The binder covers a largely helical face of the mycobacterial anti-anti-sigma regulatory factor, also called the antagonist of anti-sigma factor. A cluster of acidic side chains lies at the centre of this face, with arginines along one edge and a partly hydrophobic patch along another.

Target sequence: MAPALTLNTDRGADGTPRVVVAGEIDLSNTAELTRALIDARAGSRAPMTVDLSAVKYIDSAGINVLFDHAEEIDRLHVIVHPLLFRVLTISGLSKIAIVESADPPLDGHGPGS

Starting antibody Fv: VH: QVQLVQSGAEVKKPGSSVKVSCKASGGNSHLPSVSWVRQAPGQGLEWMGWIFSTFGFTNYAQKFQGRVIITADESSNTAYMELNSLKSEDTAVYYCAKRGSLDDYYDNPDAARALLIWGQGTMVTVSS VL: DIVLTQTPLSLPVSLGDQASISCRSSQSLLDSNGGTYLHWYLQKPGQSPKLLIYKISNRASGVPDRFSGSGSGTDFTLKISRVEAEDLGVYFCSQRSYLPAATFGAGTKLELK

The two are predicted to dock like this:
């Protein structure tokens, strides 16, 4: 049985806290995600990043965790897998957070431009 | 513990406007978002709208769209609610309220989504 | 906008009675995995509302077990098994499933006969 969710906390290039998430986010693991984000924030309202570039599935419970944290801090950055960008944009998260699509890997097989 | 302190009671004439302030103080006094809720005498609670002060983004209940303006001043940790074109049915206590801090609800974070921290309320009376 | 309809608006009781309060939502509050943020508040005279029940059936800290919540979808119920004097006041249902709004019911006044 593969783990449903993998969480790792480090620092982004600007020194802000970053939580890197892999797997799938649903109601079964939103409490775990919530605690990881609270721990990474360490009581500060300073900006932080949630990197979801390795997450290909998120349900409404997972999106709500992101909303909850966006209301707690000055600036939440969310990096999303390209497959999820439209879902998170439609959810309205970009009104209270900075939502960016991760760059897709380039393998050199397609035509330029 | 954070507290929300509101401006004092006001008496207004129909057709005028009122602007109520809400200042966060104590504890972590940052006020990144706040809701405004009113309660007419003997009546229920009515959510009017909300602001996310960092981006200045607002969301208003449809009933108040076009009459309510919610603003914030991040430097003073103060939010404002302005209600225009007042009518007698706008007589109410006006509250600011915010969600709970996730830090205080580590073991039960779903509870923090509720509006948990309320100002003392501001009575606005609209009479001819 | 979501509308929450409470019944009854006034509920006269004797101490020791069982009380039941209904809240109906104009649209389903069920998210994809059952996370329904339907809350109950008690407001005593001269006080702001205080959280009683969160997420349908979870008692807030310090709330006695005579309070219970139930329901799903659009129909929710708060029950008090044996009313005590400290339970008198106005009960509100509220939803936060559709953020940022915090829709409230009109309230139910629990009062002595």
């Amino acid at each position: 049985m593969a783990p449903a969710l993998t969480l790792n906390t480090d620092r982004g290039a600007d020194g802000t806290p970053r939580v890197v998430v892999a797997g799938e986010i649903d109601l079964s693991n939103t409490a775990e995600l919530t605690r990881a984000l609270i721990d990474a924030r360490a009581g500060s309202r300073a900006p932080m990043t949630v990197d979801l570039s390795a997450v290909k599935y998120i349900d409404s419970a997972g999106i709500n965790v992101l909303f909850d944290h966006a209301e707690e801090i000055d600036r939440l950055h969310v990096i999303v897998h390209p497959l999820l960008f439209r879902v998170l944009t439609i959810s309205g998260l970009s009104k209270i957070a900075i939502v960016e699509s991760a760059d897709p890997p380039l393998d050199g097989h397609g035509p330029g431009s | 513990q954070v507290q929300l302190v509101q401006s004092g009671a006001e008496v207004k004439k129909p057709g005028s406007s009122v602007k109520v302030s809400c200042k966060a103080s104590g504890g972590n006094s940052h006020l990144p978002s706040v809701s405004w809720v009113r309660q007419a005498p003997g009546q229920g609670l009515e959510w009017m709208g909300w602001i996310f002060s960092t981006f200045g983004f607002t969301n208003y209940a449809q009933k108040f769209q076009g009459r309510v303006i919610i603003t914030a001043d991040e430097s003073s940790n103060t939010a404002y609610m302005e209600l225009n074109s007042l009518k007698s049915e706008d007589t109410a206590v006006y509250y600011c309220a915010k969600r709970g801090s996730l830090d205080d609800y580590y073991d039960n974070p779903d509870a923090a989504r509720a509006l948990l921290i309320w100002g003392q309320g501001t009575m606005v009376t609209v009479s001819s | 906008d979501i509308v929450l309809t409470q019944t009854p608006l006034s509920l006269p009781v004797s101490l020791g009675d069982q009380a039941s309060i209904s809240c109906r939502s104009s649209q389903s509050l069920l998210d994809s995995n059952g996370g329904t943020y339907l809350h109950w508040y008690l407001q005593k005279p001269g006080q702001s509302p205080k959280l009683l029940i969160y997420k349908i059936s979870n008692r807030a800290s310090g709330v006695p077990d005579r309070f219970s919540g139930s329901g799903s979808g659009t129909d929710f119920t708060l029950k008090i098994s044996r009313v005590e004097a400290e339970d008198l006041g106005v009960y509100f249902c509220s939803q936060r499933s559709y953020l940022p709004a915090a829709t409230f019911g009109a309230g139910t006044k629990l009062e002595l006969k």

All structures and binding outcomes here come from computation, and none has been measured. The prefixes H: and L: mark the binder's heavy and light chains, and unprefixed residues belong to the target. Numbering runs sequentially along each chain. Each candidate is compared with the parent sequence, the best design so far, and replaces it only if predicted to bind better.

In CDR-L1, L:Asn33 only grazes Leu27 and Asp59. Is the L:N33F candidate worse at binding the target than the parent sequence?

Yes, it is predicted to be worse. The phenylalanine lies against Ser60, Ile63 and Ser91, and its backbone hydrogen-bonds to Ser60, but the hydrogen bonds from H:Trp50 to Glu71 and L:Ser32 to Ser60 disappear. Accommodating the ring may disturb the wider fit.

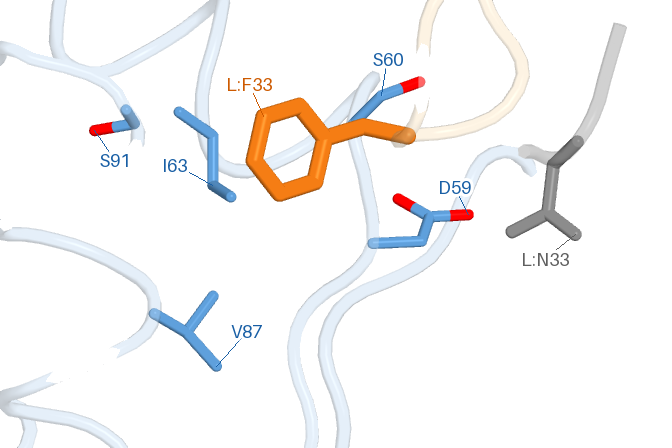
L:N33F, with the old side chain (gray) overlaid on the pose of the new one (orange), near target residues Ser60, Ile63 and Ser91 (blue). Here and below, any dashes link polar atoms that lie close in one sampled model; some don't hold up in repeat predictions, and the text doesn't count them.

H:Asp107 in CDR-H3 sits just within reach of Arg35. Should H:D107R go into the affinity-maturation round?

No; it is predicted to undermine binding severely. The candidate yields no reliable pose, so its contacts are unknown. Repulsion between the new arginine and Arg35 is a plausible cause.

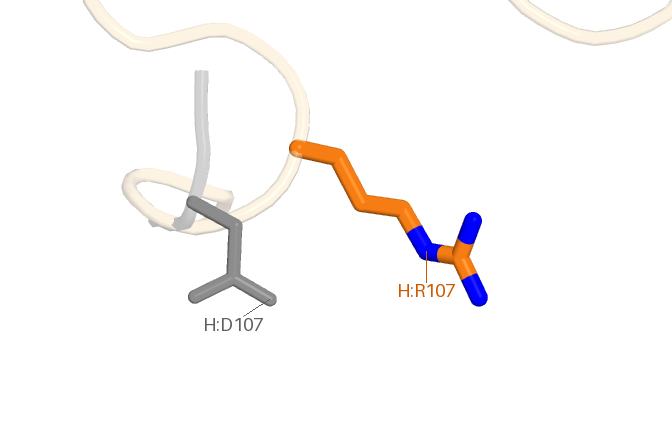
H:D107R overlaid on the parent's pose, with no target residue close enough to draw.

L:Pro100 in CDR-L3 makes no lasting contact with the target. Does L:P100Q weaken or strengthen the association?

It strengthens the modelled association and joins the parent sequence. The glutamine rests against Glu71 and hydrogen-bonds to it, while H:Trp50 loses its own bond there. A longer, polar side chain probably helps by reaching a surface that proline cannot.

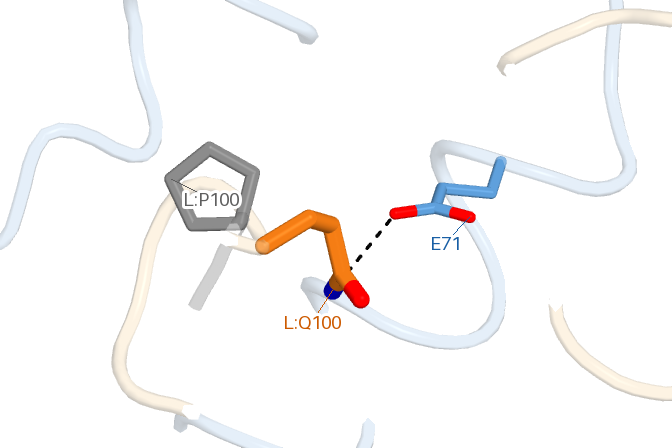
L:P100Q beside Glu71.

Nearby, L:Tyr98 leans on Phe67. Does L:Y98V raise binding?

It doesn't; predicted binding is flat. Valine also touches Phe67, suggesting that this contact needs no aromatic ring.

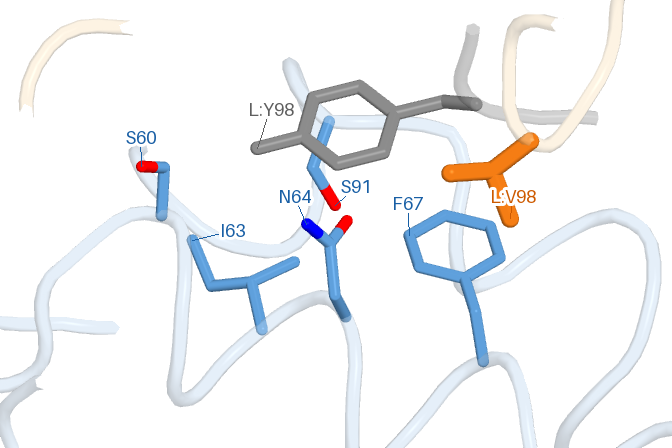
L:Y98V near Ile63, Asn64 and Phe67.

H:Arg113 in CDR-H3 forms a salt bridge with Asp68, L:Tyr37 in CDR-L1 brushes Asn64, and L:Tyr98 meets Phe67. With H:R113Y, L:Y37D and L:Y98H, would the complex be more or less stable?

It is computed to be less stable. H:Tyr113 and L:His98 both hydrogen-bond to Asp68, the histidine still meets Phe67, and L:Asp37 has no regular partner. The lost salt bridge is a likely cost, though this candidate cannot separate the edits.

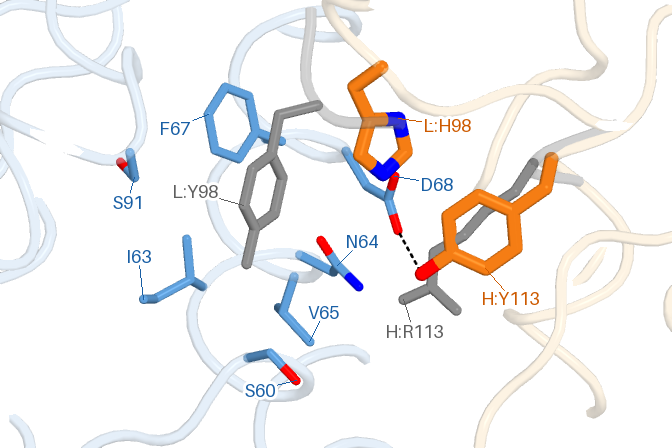
L:Y98H and H:R113Y around Asn64, Phe67 and Asp68.

H:Asp103 in CDR-H3 pairs with Arg41 but lies near the similarly charged Glu72. Which binds more strongly, H:D103W or the parent sequence?

Neither; the predictions look equivalent. Tryptophan settles against Ile38, Ala42 and Gly43, while H:Trp50 and L:Arg96 gain contacts with Glu71. These gains and the relief of repulsion may offset the lost salt bridge.

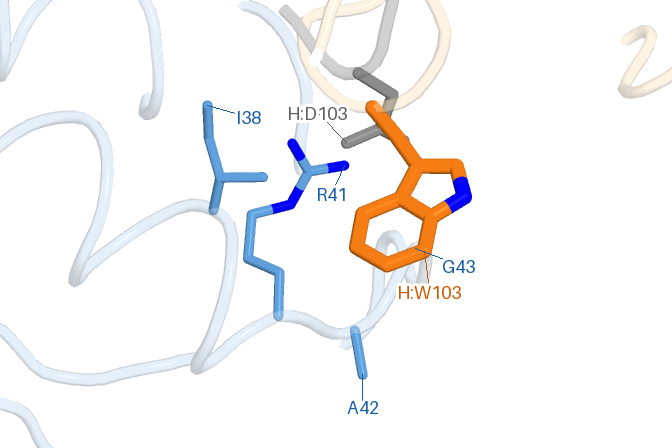
H:D103W among Ile38, Arg41, Ala42 and Gly43.

H:Phe52 in CDR-H2 covers Ala70, Glu71 and Ile96, H:Gly100 in CDR-H3 skims Glu72, and L:Gln100 hydrogen-bonds to Glu71. Is a candidate with H:F52Q, H:G100H and L:Q100H worse at binding than the parent sequence?

No, it is predicted to be about equivalent. H:Gln52 keeps the Ile96 contact and hydrogen-bonds to the Ala70 backbone, H:His100 only skims Glu72, and L:His100 disengages. Gains such as H:Phe55 reaching Ile98 may compensate for losing the light-chain glutamine.

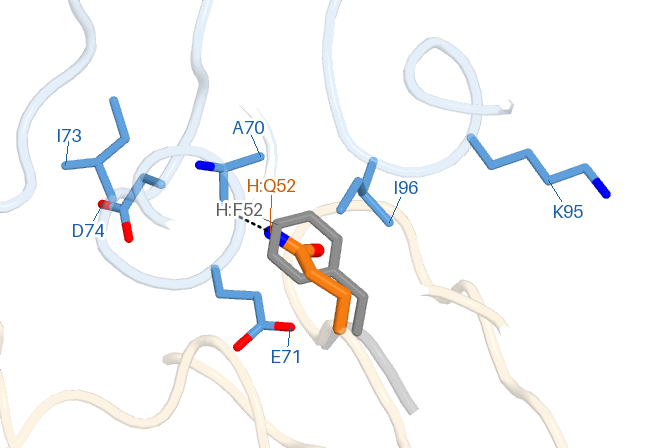
H:F52Q near Ala70, Glu71 and Ile96.

H:Phe57 in CDR-H2 lies along Lys95. Should H:F57Y go into the affinity-maturation round?

It is optional, as predicted binding seems unaffected, and it is not carried forward. Tyrosine makes the same contact, and its hydroxyl apparently adds little.

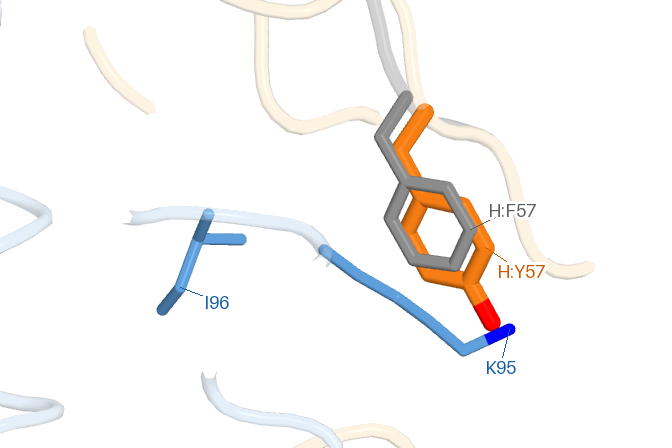
H:F57Y beside Lys95 and Ile96.

H:Arg113 presses against Asp68 and pairs with its charge. Does H:R113Y alone weaken or strengthen the association?

It weakens the modelled association. Tyrosine touches and hydrogen-bonds to Asp68, but the salt bridge goes, as does the one from H:Arg99 to the same aspartate. A neutral hydrogen bond seems a poor substitute for positive charge here.

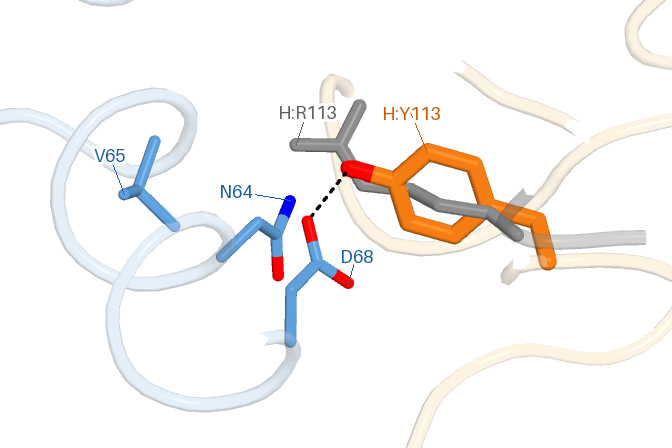
H:R113Y near Asn64, Val65 and Asp68.

H:His30 in CDR-H1 hydrogen-bonds to Arg45, H:Gly100 grazes Glu72, and H:Arg113 pairs with Asp68. Does combining H:H30F, H:G100F and H:R113G raise binding?

It doesn't; it lowers predicted binding. H:Phe30 lies against Arg45, Ile73 and Asp74, H:Phe100 hardly meets Glu72, and H:Gly113 loses hold of the target. Removing the arginine may again be costly, although the other edits could contribute.

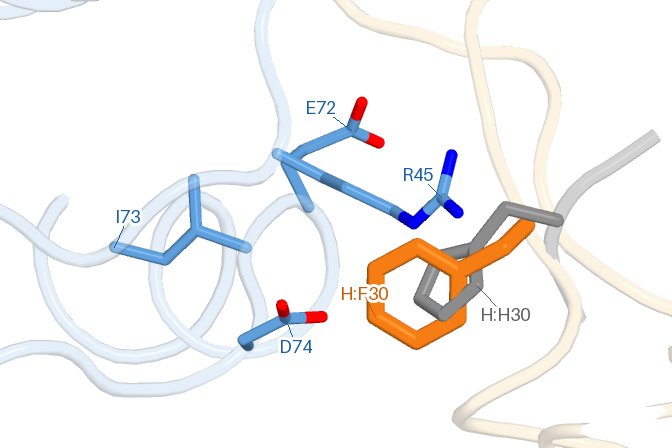
H:H30F near Arg45, Ile73 and Asp74.

H:Phe52 covers Ala70, Glu71 and Ile96, H:Pro109 in CDR-H3 rests on Thr34, and L:Asn33 now hydrogen-bonds to Asp59. Would H:F52I, H:P109E and L:N33S make the complex more or less stable?

It is predicted to be about equally stable. Isoleucine keeps the Glu71 and Ile96 contacts, while H:Glu109 and L:Ser33 merely brush the regions around Thr34 and Asp59, respectively. New contacts from CDR-H1 to Glu71 and Glu72 may balance the losses.

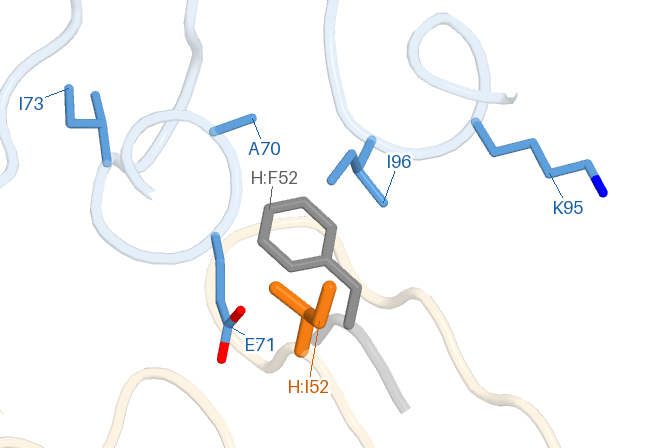
H:F52I near Ala70, Glu71 and Ile96.

In CDR-L1, L:Thr36 has no regular partner and L:Tyr37 brushes Asn64, while L:Leu99 in CDR-L3 touches Phe67 and Lys95. Which binds more strongly, the parent sequence or a candidate with L:T36N, L:Y37D and L:L99M?

The candidate is predicted to be stronger, and all three edits are carried forward. Methionine lies against Phe67 and Gly92, and its neighbour L:Tyr98 gains contact with Asp68 and Glu71. Neither CDR-L1 replacement steadily touches the target. A better-seated CDR-L3 is plausible, but no single edit can be credited.

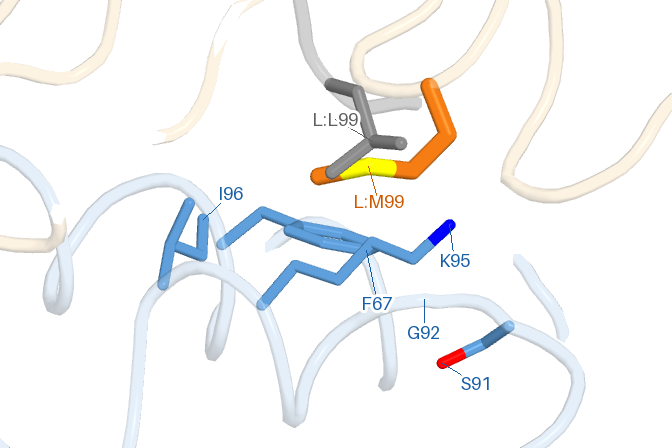
L:L99M among Phe67, Gly92 and Lys95.

In CDR-H2, H:Phe55 spans Lys95 through Ile98 and H:Phe57 lies along Lys95, while L:Gly35 in CDR-L1 grazes Ser60 and Asn64. Is a candidate with H:F55K, H:F57R and L:G35E worse at binding than the parent sequence?

Yes, its computed binding is worse. H:Lys55 hydrogen-bonds to the backbones of Ala70, Ile73 and Asp74 but keeps only Ile96 from the old patch. H:Arg57 bonds to the Lys95 backbone, and L:Glu35 skims Ala61 and Asn64. The new polar contacts may not repay the lost hydrophobic packing.

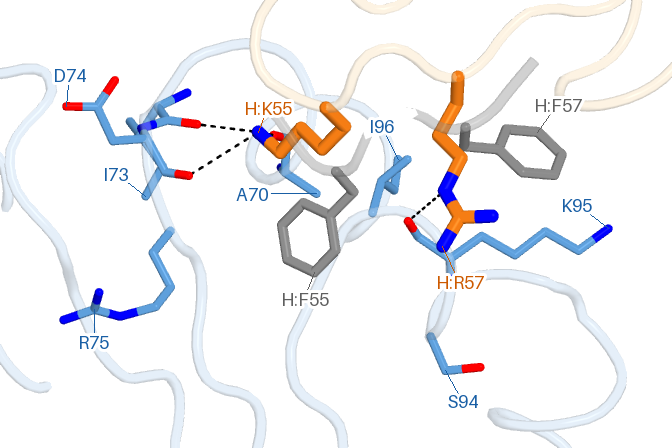
H:F55K and H:F57R near Ala70, Asp74, Lys95 and Ile96.

H:Leu102 in CDR-H3 nestles among Ile38, Asp68, His69 and Glu72. Should H:L102Y go into the affinity-maturation round?

No; it is expected to undermine binding greatly. Tyrosine retains those neighbours and adds hydrogen bonds to Thr34 and Asp68, yet H:Arg99 and L:Tyr98 lose packing against Asp68. The larger ring may crowd the site, though the contacts alone do not explain so large a drop.

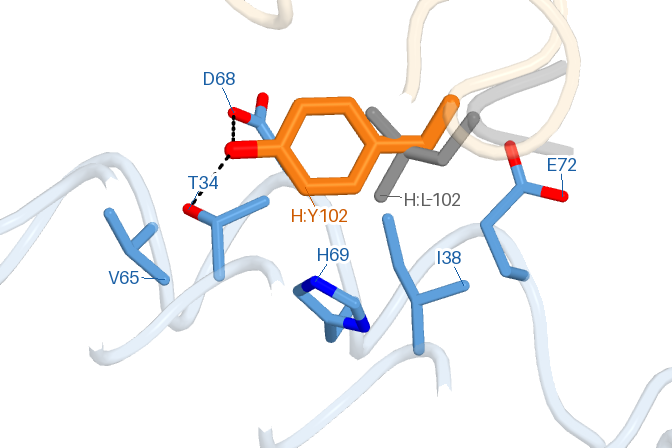
H:L102Y among Thr34, Ile38, Asp68, His69 and Glu72.

H:Arg99 in CDR-H3 forms salt bridges with both Asp68 and Glu71. Does H:R99H weaken or strengthen the association?

It weakens the predicted association. Histidine scarcely reaches Glu71. Being shorter and mostly uncharged, it probably cannot bridge the two carboxylates.

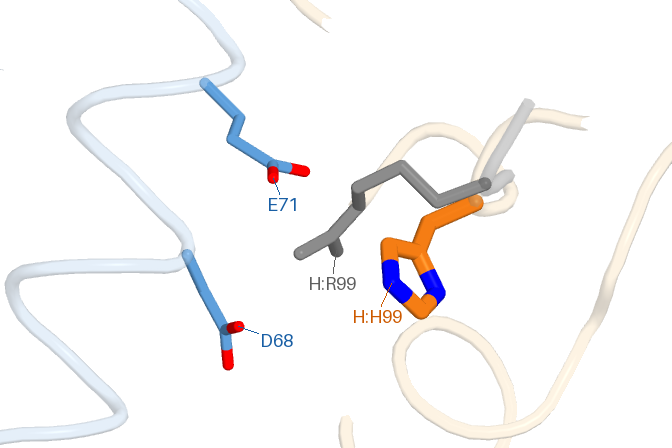
H:R99H beside Asp68 and Glu71.

H:Thr54 in CDR-H2 grazes Asp74, H:Arg113 touches Asn64 and pairs with Asp68, and L:Met99 meets Phe67 and Gly92. Does combining H:T54Y, H:R113Q and L:M99S raise binding?

It doesn't; predicted binding falls sharply. H:Tyr54 engages Asp74 and Arg75, but H:Gln113 trades the salt bridge for a hydrogen bond, and L:Ser99 loses contact. Giving up a charge pair and nonpolar packing together probably outweighs the gain.

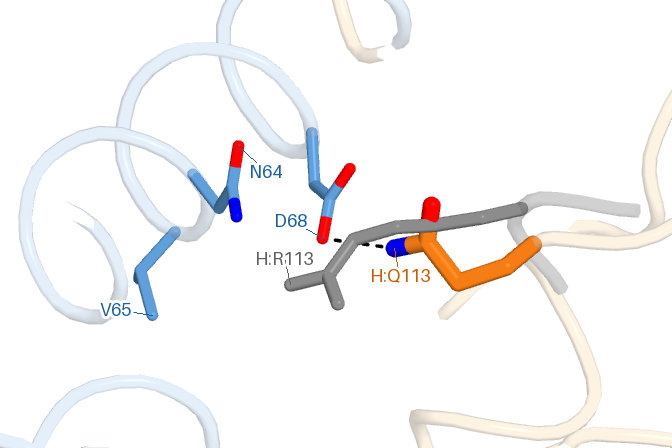
H:R113Q near Asn64, Val65 and Asp68.

H:Pro32 in CDR-H1 rests on Glu71, H:Phe57 lies along Lys95, and L:Ser32 in CDR-L1 now has no lasting contact. Would H:P32K, H:F57S and L:S32T make the complex more or less stable?

It is predicted to be more stable, and these edits join the parent sequence. H:Lys32 keeps the Glu71 contact and hydrogen-bonds to the backbones of Ile73 and Asp74, despite approaching the positive Arg45. H:Ser57 bonds to the Lys95 backbone, L:Thr32 brushes Ser60, and H:Trp50 gains packing against Phe67 and Lys95. The backbone bonds and repacking may explain the gain, which belongs to the edits as a group.

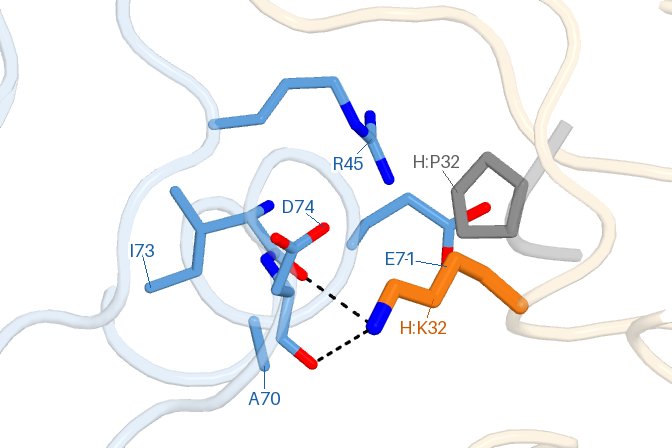
H:P32K among Arg45, Glu71, Ile73 and Asp74.

This candidate is the best design overall and is predicted to bind far better than the starting antibody. It carries H:P32K, H:F57S, L:S32T, L:T36N, L:Y37D, L:L99M and L:P100Q.

Final sequence: VH: QVQLVQSGAEVKKPGSSVKVSCKASGGNSHLKSVSWVRQAPGQGLEWMGWIFSTFGSTNYAQKFQGRVIITADESSNTAYMELNSLKSEDTAVYYCAKRGSLDDYYDNPDAARALLIWGQGTMVTVSS VL: DIVLTQTPLSLPVSLGDQASISCRSSQSLLDTNGGNDLHWYLQKPGQSPKLLIYKISNRASGVPDRFSGSGSGTDFTLKISRVEAEDLGVYFCSQRSYMQAATFGAGTKLELK

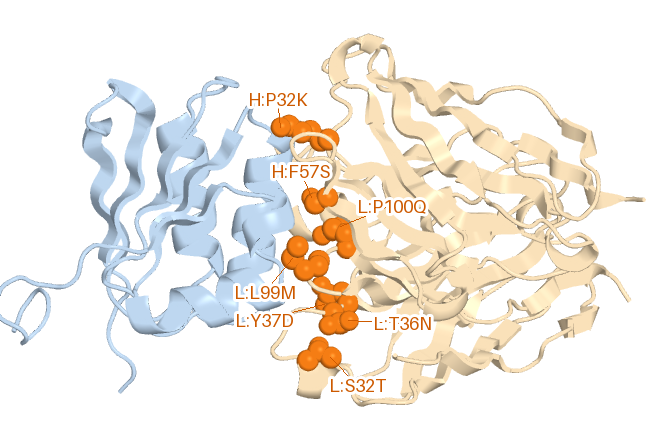
The final complex, with the target pale blue, the binder pale orange and the side chains that differ from the start as orange spheres.

The predictions favor long, positive side chains facing the target's acidic centre around Asp68 and Glu71. H:Arg99 and H:Arg113 fill that role, and every candidate that replaces either fares worse. Around them, the favored binder places nonpolar side chains: a compact H:Leu102 between Ile38 and His69, H:Phe55 across Lys95 through Ile98, and L:Met99 by Gly92. It also has a polar L:Gln100, which first meets Glu71 and ends up against Phe67, along with H:Lys32 and H:Ser57, which hydrogen-bond to the target's backbone. Support for H:Phe55, L:Met99, H:Lys32 and H:Ser57 comes only from combined edits.

There is some latitude at H:Phe52, H:Asp103 and L:Tyr98. The predictions argue against bulky rings in place of H:Leu102 or L:Asn33, an arginine in place of H:Asp107 near Arg35, and trading the central salt bridges for neutral hydrogen bonds.